# Changing a minibinder against a GNAT family N-acetyltransferase

Target, a GNAT family N-acetyltransferase: MVNDNIAFTAIYDEKIVGFLIMKRFEESFDILRFCYVIVDDTKRGNGYGKQMRILALKYAKEIFGAKKVSLGVFECNVAAYNCYKSVGFKQNKPNTQYLLMGEKWECPELEIEL

Starting binder: MFEEVIEEIREKLREAIEKGGGVAKVRVRVPVPDSDDEAIEFVIQVHPEDLRPFANSRSRALYLTP

The two are predicted to dock like this:
Amino acid sequence: MVNDNIAFTAIYDEKIVGFLIMKRFEESFDILRFCYVIVDDTKRGNGYGKQMRILALKYAKEIFGAKKVSLGVFECNVAAYNCYKSVGFKQNKPNTQYLLMGEKWECPELEIEL
Amino acid sequence: MFEEVIEEIREKLREAIEKGGGVAKVRVRVPVPDSDDEAIEFVIQVHPEDLRPFANSRSRALYLTP
């Protein structure tokens, strides 16, 4: 796997309000994955995060030429989960489970066809 | 709206590729949906390896010959 990254930094009112990294999934030119998504929703709810995700998806389709985007999102991150569903991501696989600090964390695997 | 932003990104990336060097870095502004005056600035950074598919005849190219 090549360490290739497409990074989006969202800036509003001279402050960083979001960050998103996309990477090729396993040398595929058809599948990108959101690897890190950090959004500061303290202003205007989910507006910045949703706009960042939509831009990244349009980049993936129109500039990169990908056919699919995948990601994992912790179930407990309800805002992010709902945002992904609102832009069209769907769950087609069982959750991935992580053991963090002795707890099991459910991580839905979502994808969207472009 | 997003069509214009995407075309701006494509052009700026093409220019960055033509200049050469390492990571391509472009800035664009996307209007806030509920505002006439507000915009979100996005800084997009792309490693050269992610531009390679666009130069290959078997892949879509960011800087397509027509």
């Amino acid at each position: 796997m090549v360490n290739d990254n497409i990074a989006f930094t969202a800036i509003y009112d001279e402050k960083i309000v979001g960050f998103l990294i996309m990477k090729r999934f396993e040398e595929s030119f058809d599948i990108l994955r959101f690897c890190y998504v950090i959004v500061d929703d303290t202003k205007r709810g989910n507006g910045y995060g949703k706009q960042m995700r939509i831009l990244a998806l349009k980049y993936a389709k129109e500039i990169f030429g990908a056919k699919k985007v995948s990601l994992g999102v912790f179930e407990c991150n309800v805002a992010a989960y709902n945002c992904y569903k609102s832009v069209g991501f769907k769950q087609n696989k069982p959750n991935t489970q992580y053991l963090l600090m002795g707890e099991k964390w459910e991580c839905p695997e979502l994808e969207i066809e472009l | 709206m997003f069509e214009e932003v995407i075309e701006e990104i494509r052009e700026k990336l093409r220019e960055a590729i033509e200049k050469g060097g390492g990571v391509a870095k472009v800035r664009v502004r996307v209007p806030v949906p509920d505002s006439d005056d507000e915009a979100i600035e996005f800084v997009i950074q792309v490693h050269p390896e992610d531009l390679r598919p666009f130069a290959n005849s078997r892949s879509r190219a960011l800087y397509l010959t027509p």

All structures and binding outcomes here are computed predictions, not measurements.

## F42→Q and I44→W

Problem: The starting binder is the first template, the design to beat. What do F42→Q and I44→W do in its second strand?

Solution: The predicted effect is strongly negative, with no reliable binding arrangement. F42 lay against target A10, Q51, M52 and L55, and I44 against target F8. Glutamine may be too polar for this largely greasy patch, or tryptophan too bulky.

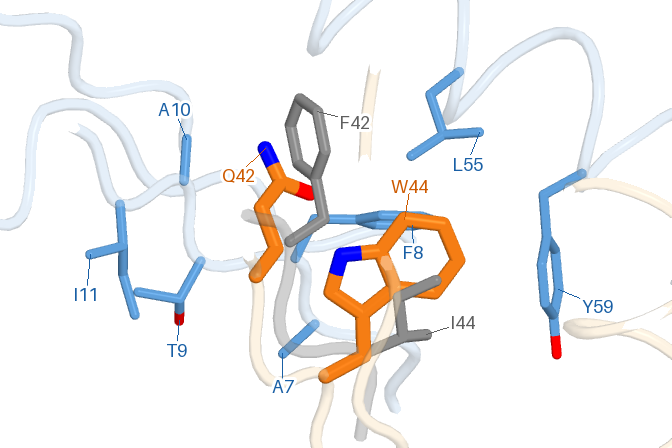
F42→Q and I44→W overlaid on the template's pose near target F8, A10 and L55, with old side chains gray, new ones orange and target residues blue. Only one of the repeated predictions is pictured each time, with dashes for its possible hydrogen bonds; only those that persist from model to model count as bonds in the text.

## R52→Q and R60→F

Problem: How do the loop changes R52→Q and R60→F fare?

Solution: They have a large negative predicted effect, leaving the binder's placement uncertain. Both remove positive charge, but neither arginine touched the target consistently, so the contacts do not explain the result.

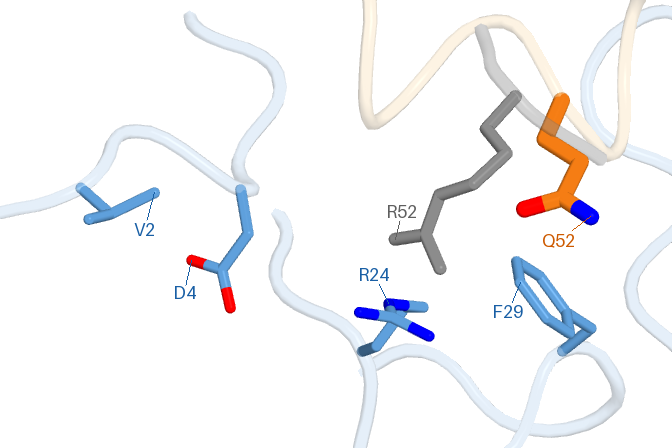
R52→Q near target D4, R24 and F29.

## F42→H and F54→L

Problem: What follows from F42→H in the second strand and F54→L in a loop?

Solution: The predicted effect is sharply negative, and no dependable complex emerges. Histidine brings polarity to F42's site beside target M52 and L55, while leucine shrinks a side chain that covered target I63 and F64. Either could weaken hydrophobic packing.

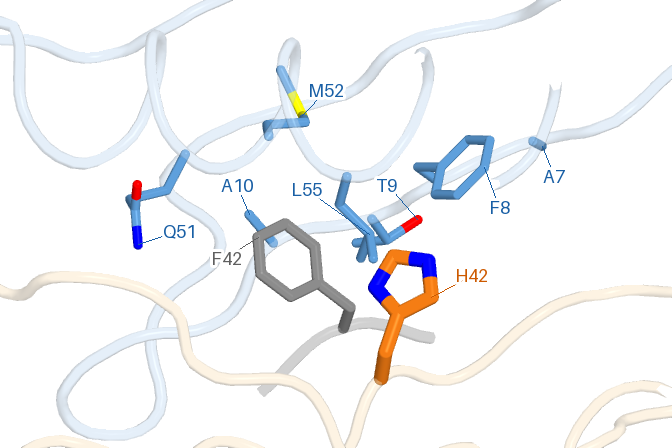
F42→H overlaid on the template's pose near target A10, M52 and L55.

## R10→Q, F42→L and R60→I

Problem: What happens with R10→Q in the first helix, F42→L in the second strand and R60→I in a loop?

Solution: Again the predicted effect is very negative, with no trustworthy placement. R10 hydrogen-bonded to the backbone of target E62, while R60 had no lasting contact. Leucine keeps position 42 greasy but may fill its site less well than a ring. The causes cannot be separated.

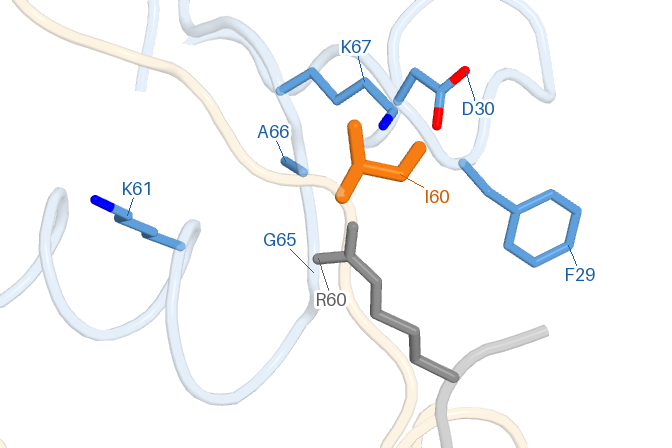
R60→I overlaid on the template's pose near target F29, G65 and A66.

## E49→N and P53→A

Problem: Do the loop changes E49→N and P53→A matter?

Solution: The predicted effect is neutral, so the template stays. N49 removes a like charge near target D4 and only grazes V2 and D4. A53 meets target F29 as proline did. Binder H47 loses its backbone hydrogen bond to target N5, perhaps offsetting any electrostatic relief.

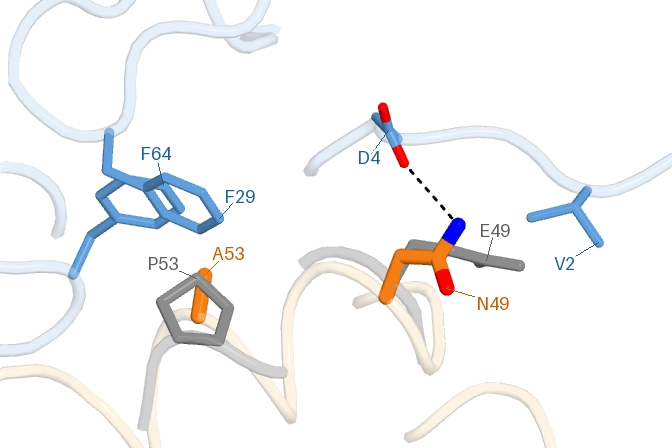
E49→N and P53→A near target D4 and F29.

## V32→L, F42→Y and S57→R

Problem: How does F42→Y in the second strand fare alongside V32→L and S57→R in loops?

Solution: The predicted effect is positive, and this variant becomes the template. Y42 keeps phenylalanine's contacts and adds hydrogen bonds to target Q51 and the M52 backbone. L32 rests on target Y48, whereas valine only brushed target R44. Position 57 still has no regular partner.

Elsewhere, binder F2 and V30 replace P33 and I40 against target Q51, R10 reaches target I63, and H47 loses its backbone bond to target N5. The added hydroxyl and longer leucine plausibly help, though neither is tested alone.

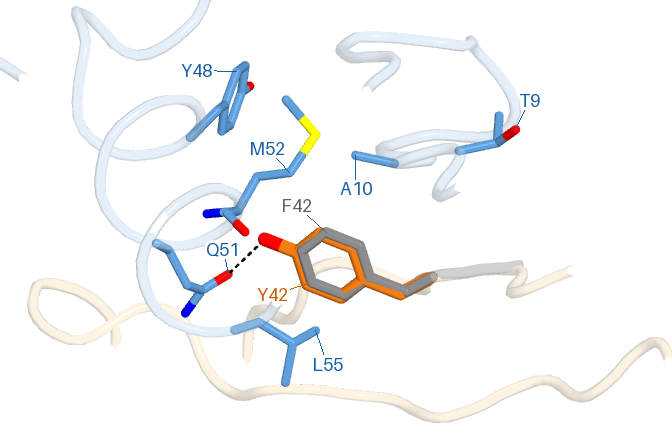
F42→Y near target A10, Q51, M52 and L55.

## F2→T, D50→N and P53→L

Problem: What comes of F2→T in the first helix with D50→N and P53→L in a loop?

Solution: A strongly negative effect is predicted, and the complex becomes uncertain. F2 covered target Q51, I54 and L55, D50 hydrogen-bonded to the backbone of target D4 and N5, and P53 touched target F29. Small threonine offers less cover, and the other changes may disturb the loop's fit.

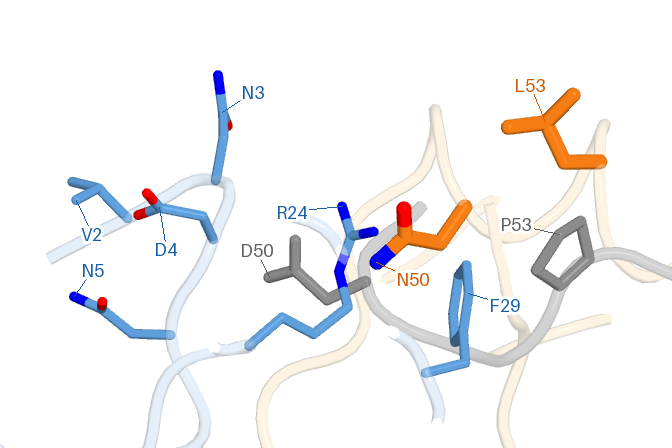
D50→N and P53→L overlaid on the template's pose near target D4, N5 and F29.

## F2→E and L32→W

Problem: What if F2→E in the first helix accompanies L32→W in a loop?

Solution: The predicted effect is negligible, and the template stands. E2 gives up phenylalanine's contacts, while W32 extends beyond target Y48 to R44, G47 and Q51. Binder H47 gains a hydrogen bond to the backbone of target N3. Gains and losses may cancel.

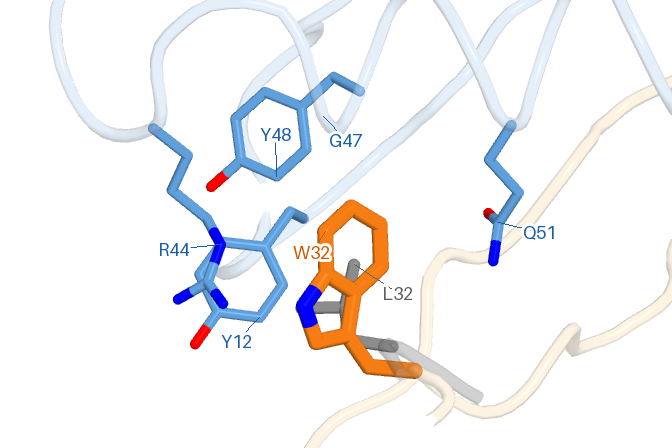
L32→W near target R44, G47, Y48 and Q51.

## F2→Y and H47→Q

Problem: How do F2→Y in the first helix and H47→Q in a loop compare with the template?

Solution: They are predicted to have little net effect and are not kept. Y2 retains the ring's contacts and adds target K58, while Q47 touches target N3 as histidine did. Binder D50 settles against target N5, but R10 leaves target I63. Both replacements seem to serve much as the originals did.

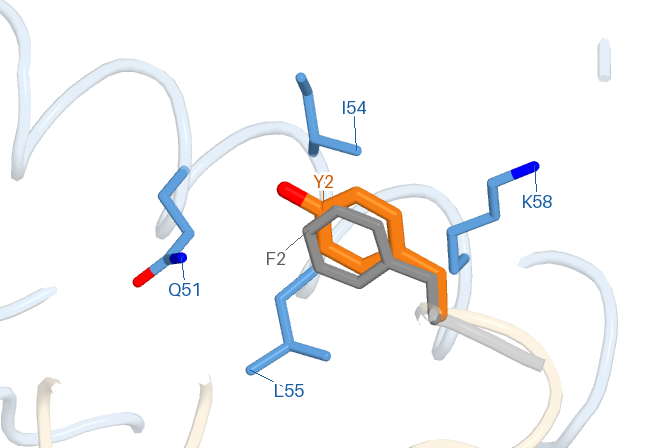
F2→Y near target Q51, I54, L55 and K58.

## E49→N, D50→E and P53→A

Problem: What do E49→N, D50→E and P53→A do together in one loop?

Solution: Their predicted effect is heavily negative, with no credible placement. E49→N with P53→A was neutral on the earlier template, so suspicion falls on D50→E. A longer acid may disrupt aspartate's hydrogen bonds to the target backbone while keeping negative charge near target D4.

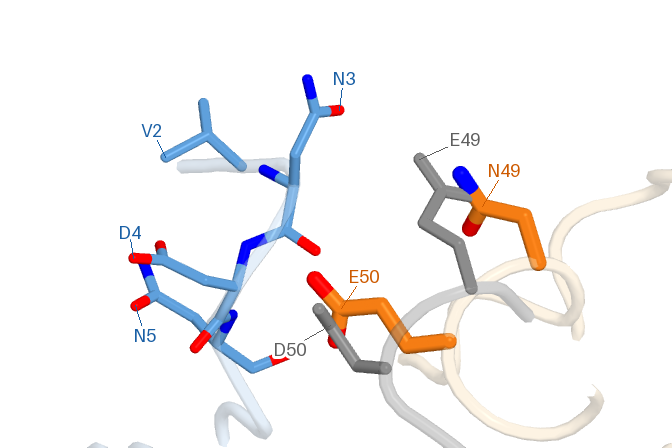
D50→E and E49→N overlaid on the template's pose near target N3, D4 and N5.

## I9→A, L32→A and I40→L

Problem: What results from I9→A in the first helix, L32→A in a loop and I40→L in the second strand?

Solution: The predicted effect is strongly negative. A9 loses target Y59 and scarcely reaches I63. A32 leaves target Y48 and merely skims Q51. L40 keeps target Y12 and Y48 but loses A10. The binder shifts, bringing its I6 to target Y59 and its P33 to target G47 and Y48, apparently without making up for the lost hydrophobic contact.

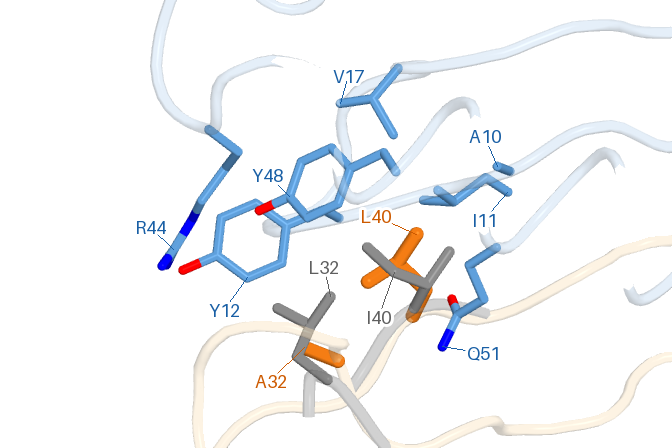
I40→L and L32→A near target A10, Y12 and Y48.

## F2→E, L32→I and E41→M

Problem: How does the binder take F2→E in the first helix, L32→I in a loop and E41→M in the second strand?

Solution: The predicted effect is very negative, and its position is unresolved. F2→E was tolerated beside W32, but smaller isoleucine may not compensate as well. E41 bonded to target I11 through its backbone, which methionine could also do, so that contact offers no explanation.

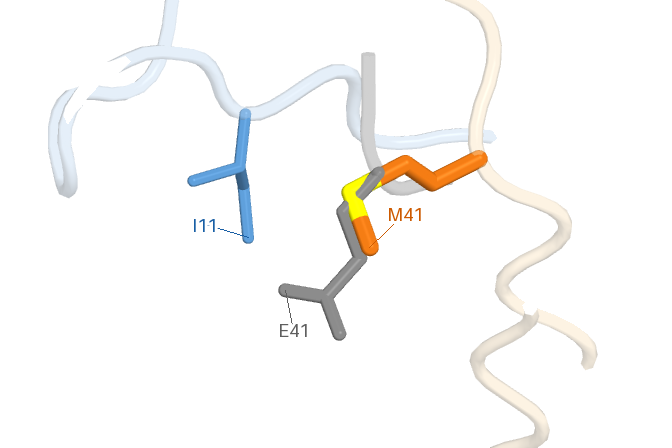
E41→M overlaid on the template's pose near target I11.

## L32→I, D34→E and S35→G

Problem: What is the effect of L32→I, D34→E and S35→G within one loop?

Solution: It is predicted to be roughly neutral, leaving the template unchanged. I32 trades target Y48 for Y12, one aromatic partner for another. Positions 34 and 35 have no persistent contact before or after, and binder Y63 now meets target I63. This loop appears to allow some variation.

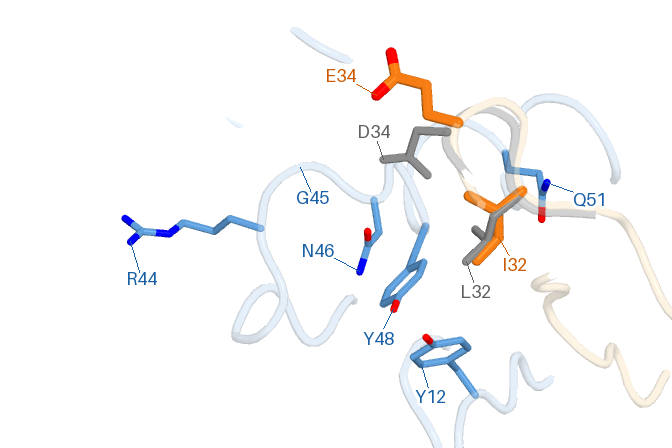
L32→I and D34→E near target Y12, R44 and Y48.

## E41→P, Y42→L and D50→N

Problem: What do E41→P and Y42→L in the second strand do with D50→N in a loop?

Solution: The predicted effect is severely negative, with no reliable complex. Proline lacks a backbone NH and could break strand pairing with target I11. Leucine cannot make Y42's side-chain hydrogen bonds to target Q51 and M52, and N50 may alter the bonds to target D4 and N5. Any could contribute.

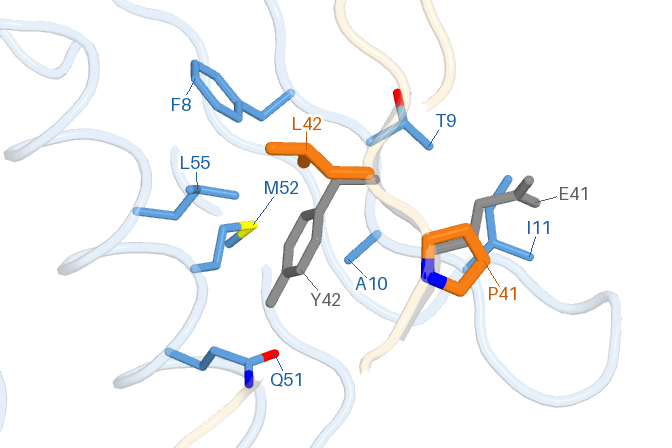
Y42→L and E41→P overlaid on the template's pose near target I11, Q51 and M52.

## I6→V, I44→S and R52→Q

Problem: How do I6→V in the first helix, I44→S in the second strand and R52→Q in a loop fare?

Solution: A large negative effect is predicted, and placement is doubtful. Binder I6 lay against target K58, E62 and I63, and I44 against target F8. In this template, R52 touches target F29 and hydrogen-bonds to the backbone of F29 and G65. All the replacements are shorter and may fall short of those partners.

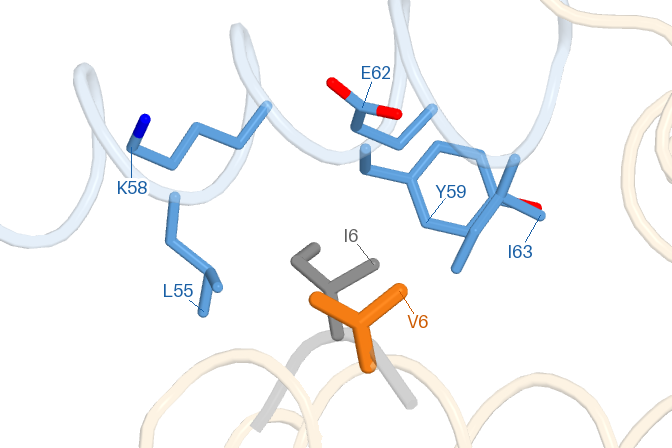
I6→V overlaid on the template's pose near target K58, E62 and I63.

## F2→L and D50→Q

Problem: What follows from F2→L in the first helix and D50→Q in a loop?

Solution: The predicted effect is positive, making this variant the template. L2 keeps target I54, exchanging Q51 and L55 for K58, which also gains a salt bridge with binder E3. Q50 hydrogen-bonds to the backbone of target D4 and R24, rather than D4 and N5, and rests against D4, N5, I6 and K23. Binder H47 adds a hydrogen bond to target N3's backbone and contact with D4.

Glutamine may suit this site by combining reach with neutrality, since shorter asparagine and charged glutamate appeared only in poorer variants. Its share of the gain is not isolated.

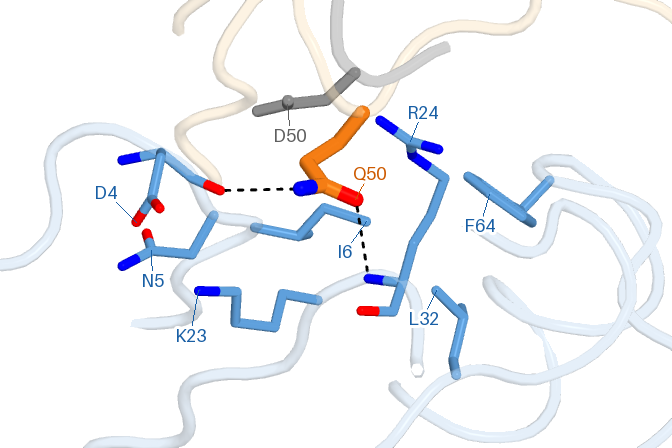
D50→Q near target D4, N5, I6, K23 and R24.

## What the target wants from a binder

The best design carries F2→L, V32→L, F42→Y, D50→Q and S57→R. Its modelled interface is confident, and it is predicted to be far better than the start.

Final binder: MLEEVIEEIREKLREAIEKGGGVAKVRVRVPLPDSDDEAIEYVIQVHPEQLRPFANRRSRALYLTP

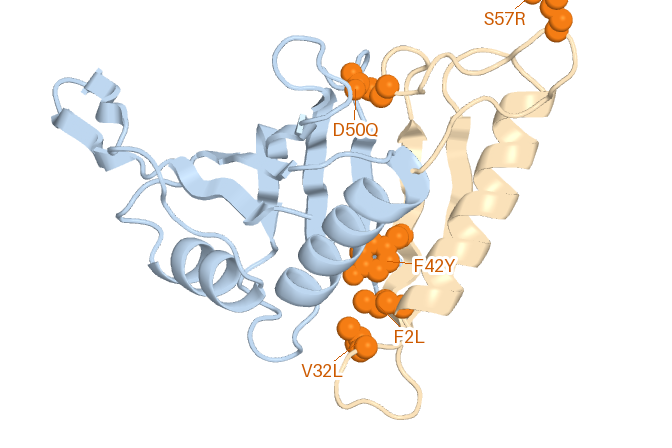
The final complex, with the target pale blue, the binder pale orange and side chains that differ from the start as orange spheres.

The predictions favor a binder strand whose positions 41, 43 and 45 pair through the backbone with target I11, T9 and A7. Between them, they favor tyrosine at 42, against target A10, Q51, M52 and L55, and isoleucine at 44, against target F8. Hydrophobic binder residues I6, I9 and L13 cover the target helix around Y59 and I63, while L32 and I40 cover target Y48. Long polar side chains reach the target backbone: R10 to E62, Q50 to D4 and R24, and R52 to F29, F64 and G65. Binder positions 2 and 32 accept several side chains, depending on accompanying changes.

The predictions disfavor variants with glutamine, histidine or leucine at 42, tryptophan or serine at 44, proline or methionine at 41, asparagine or glutamate at 50, glutamine at 52, or alanine at 9 and 32. Each came with other changes, so these are cautions rather than proven individual effects.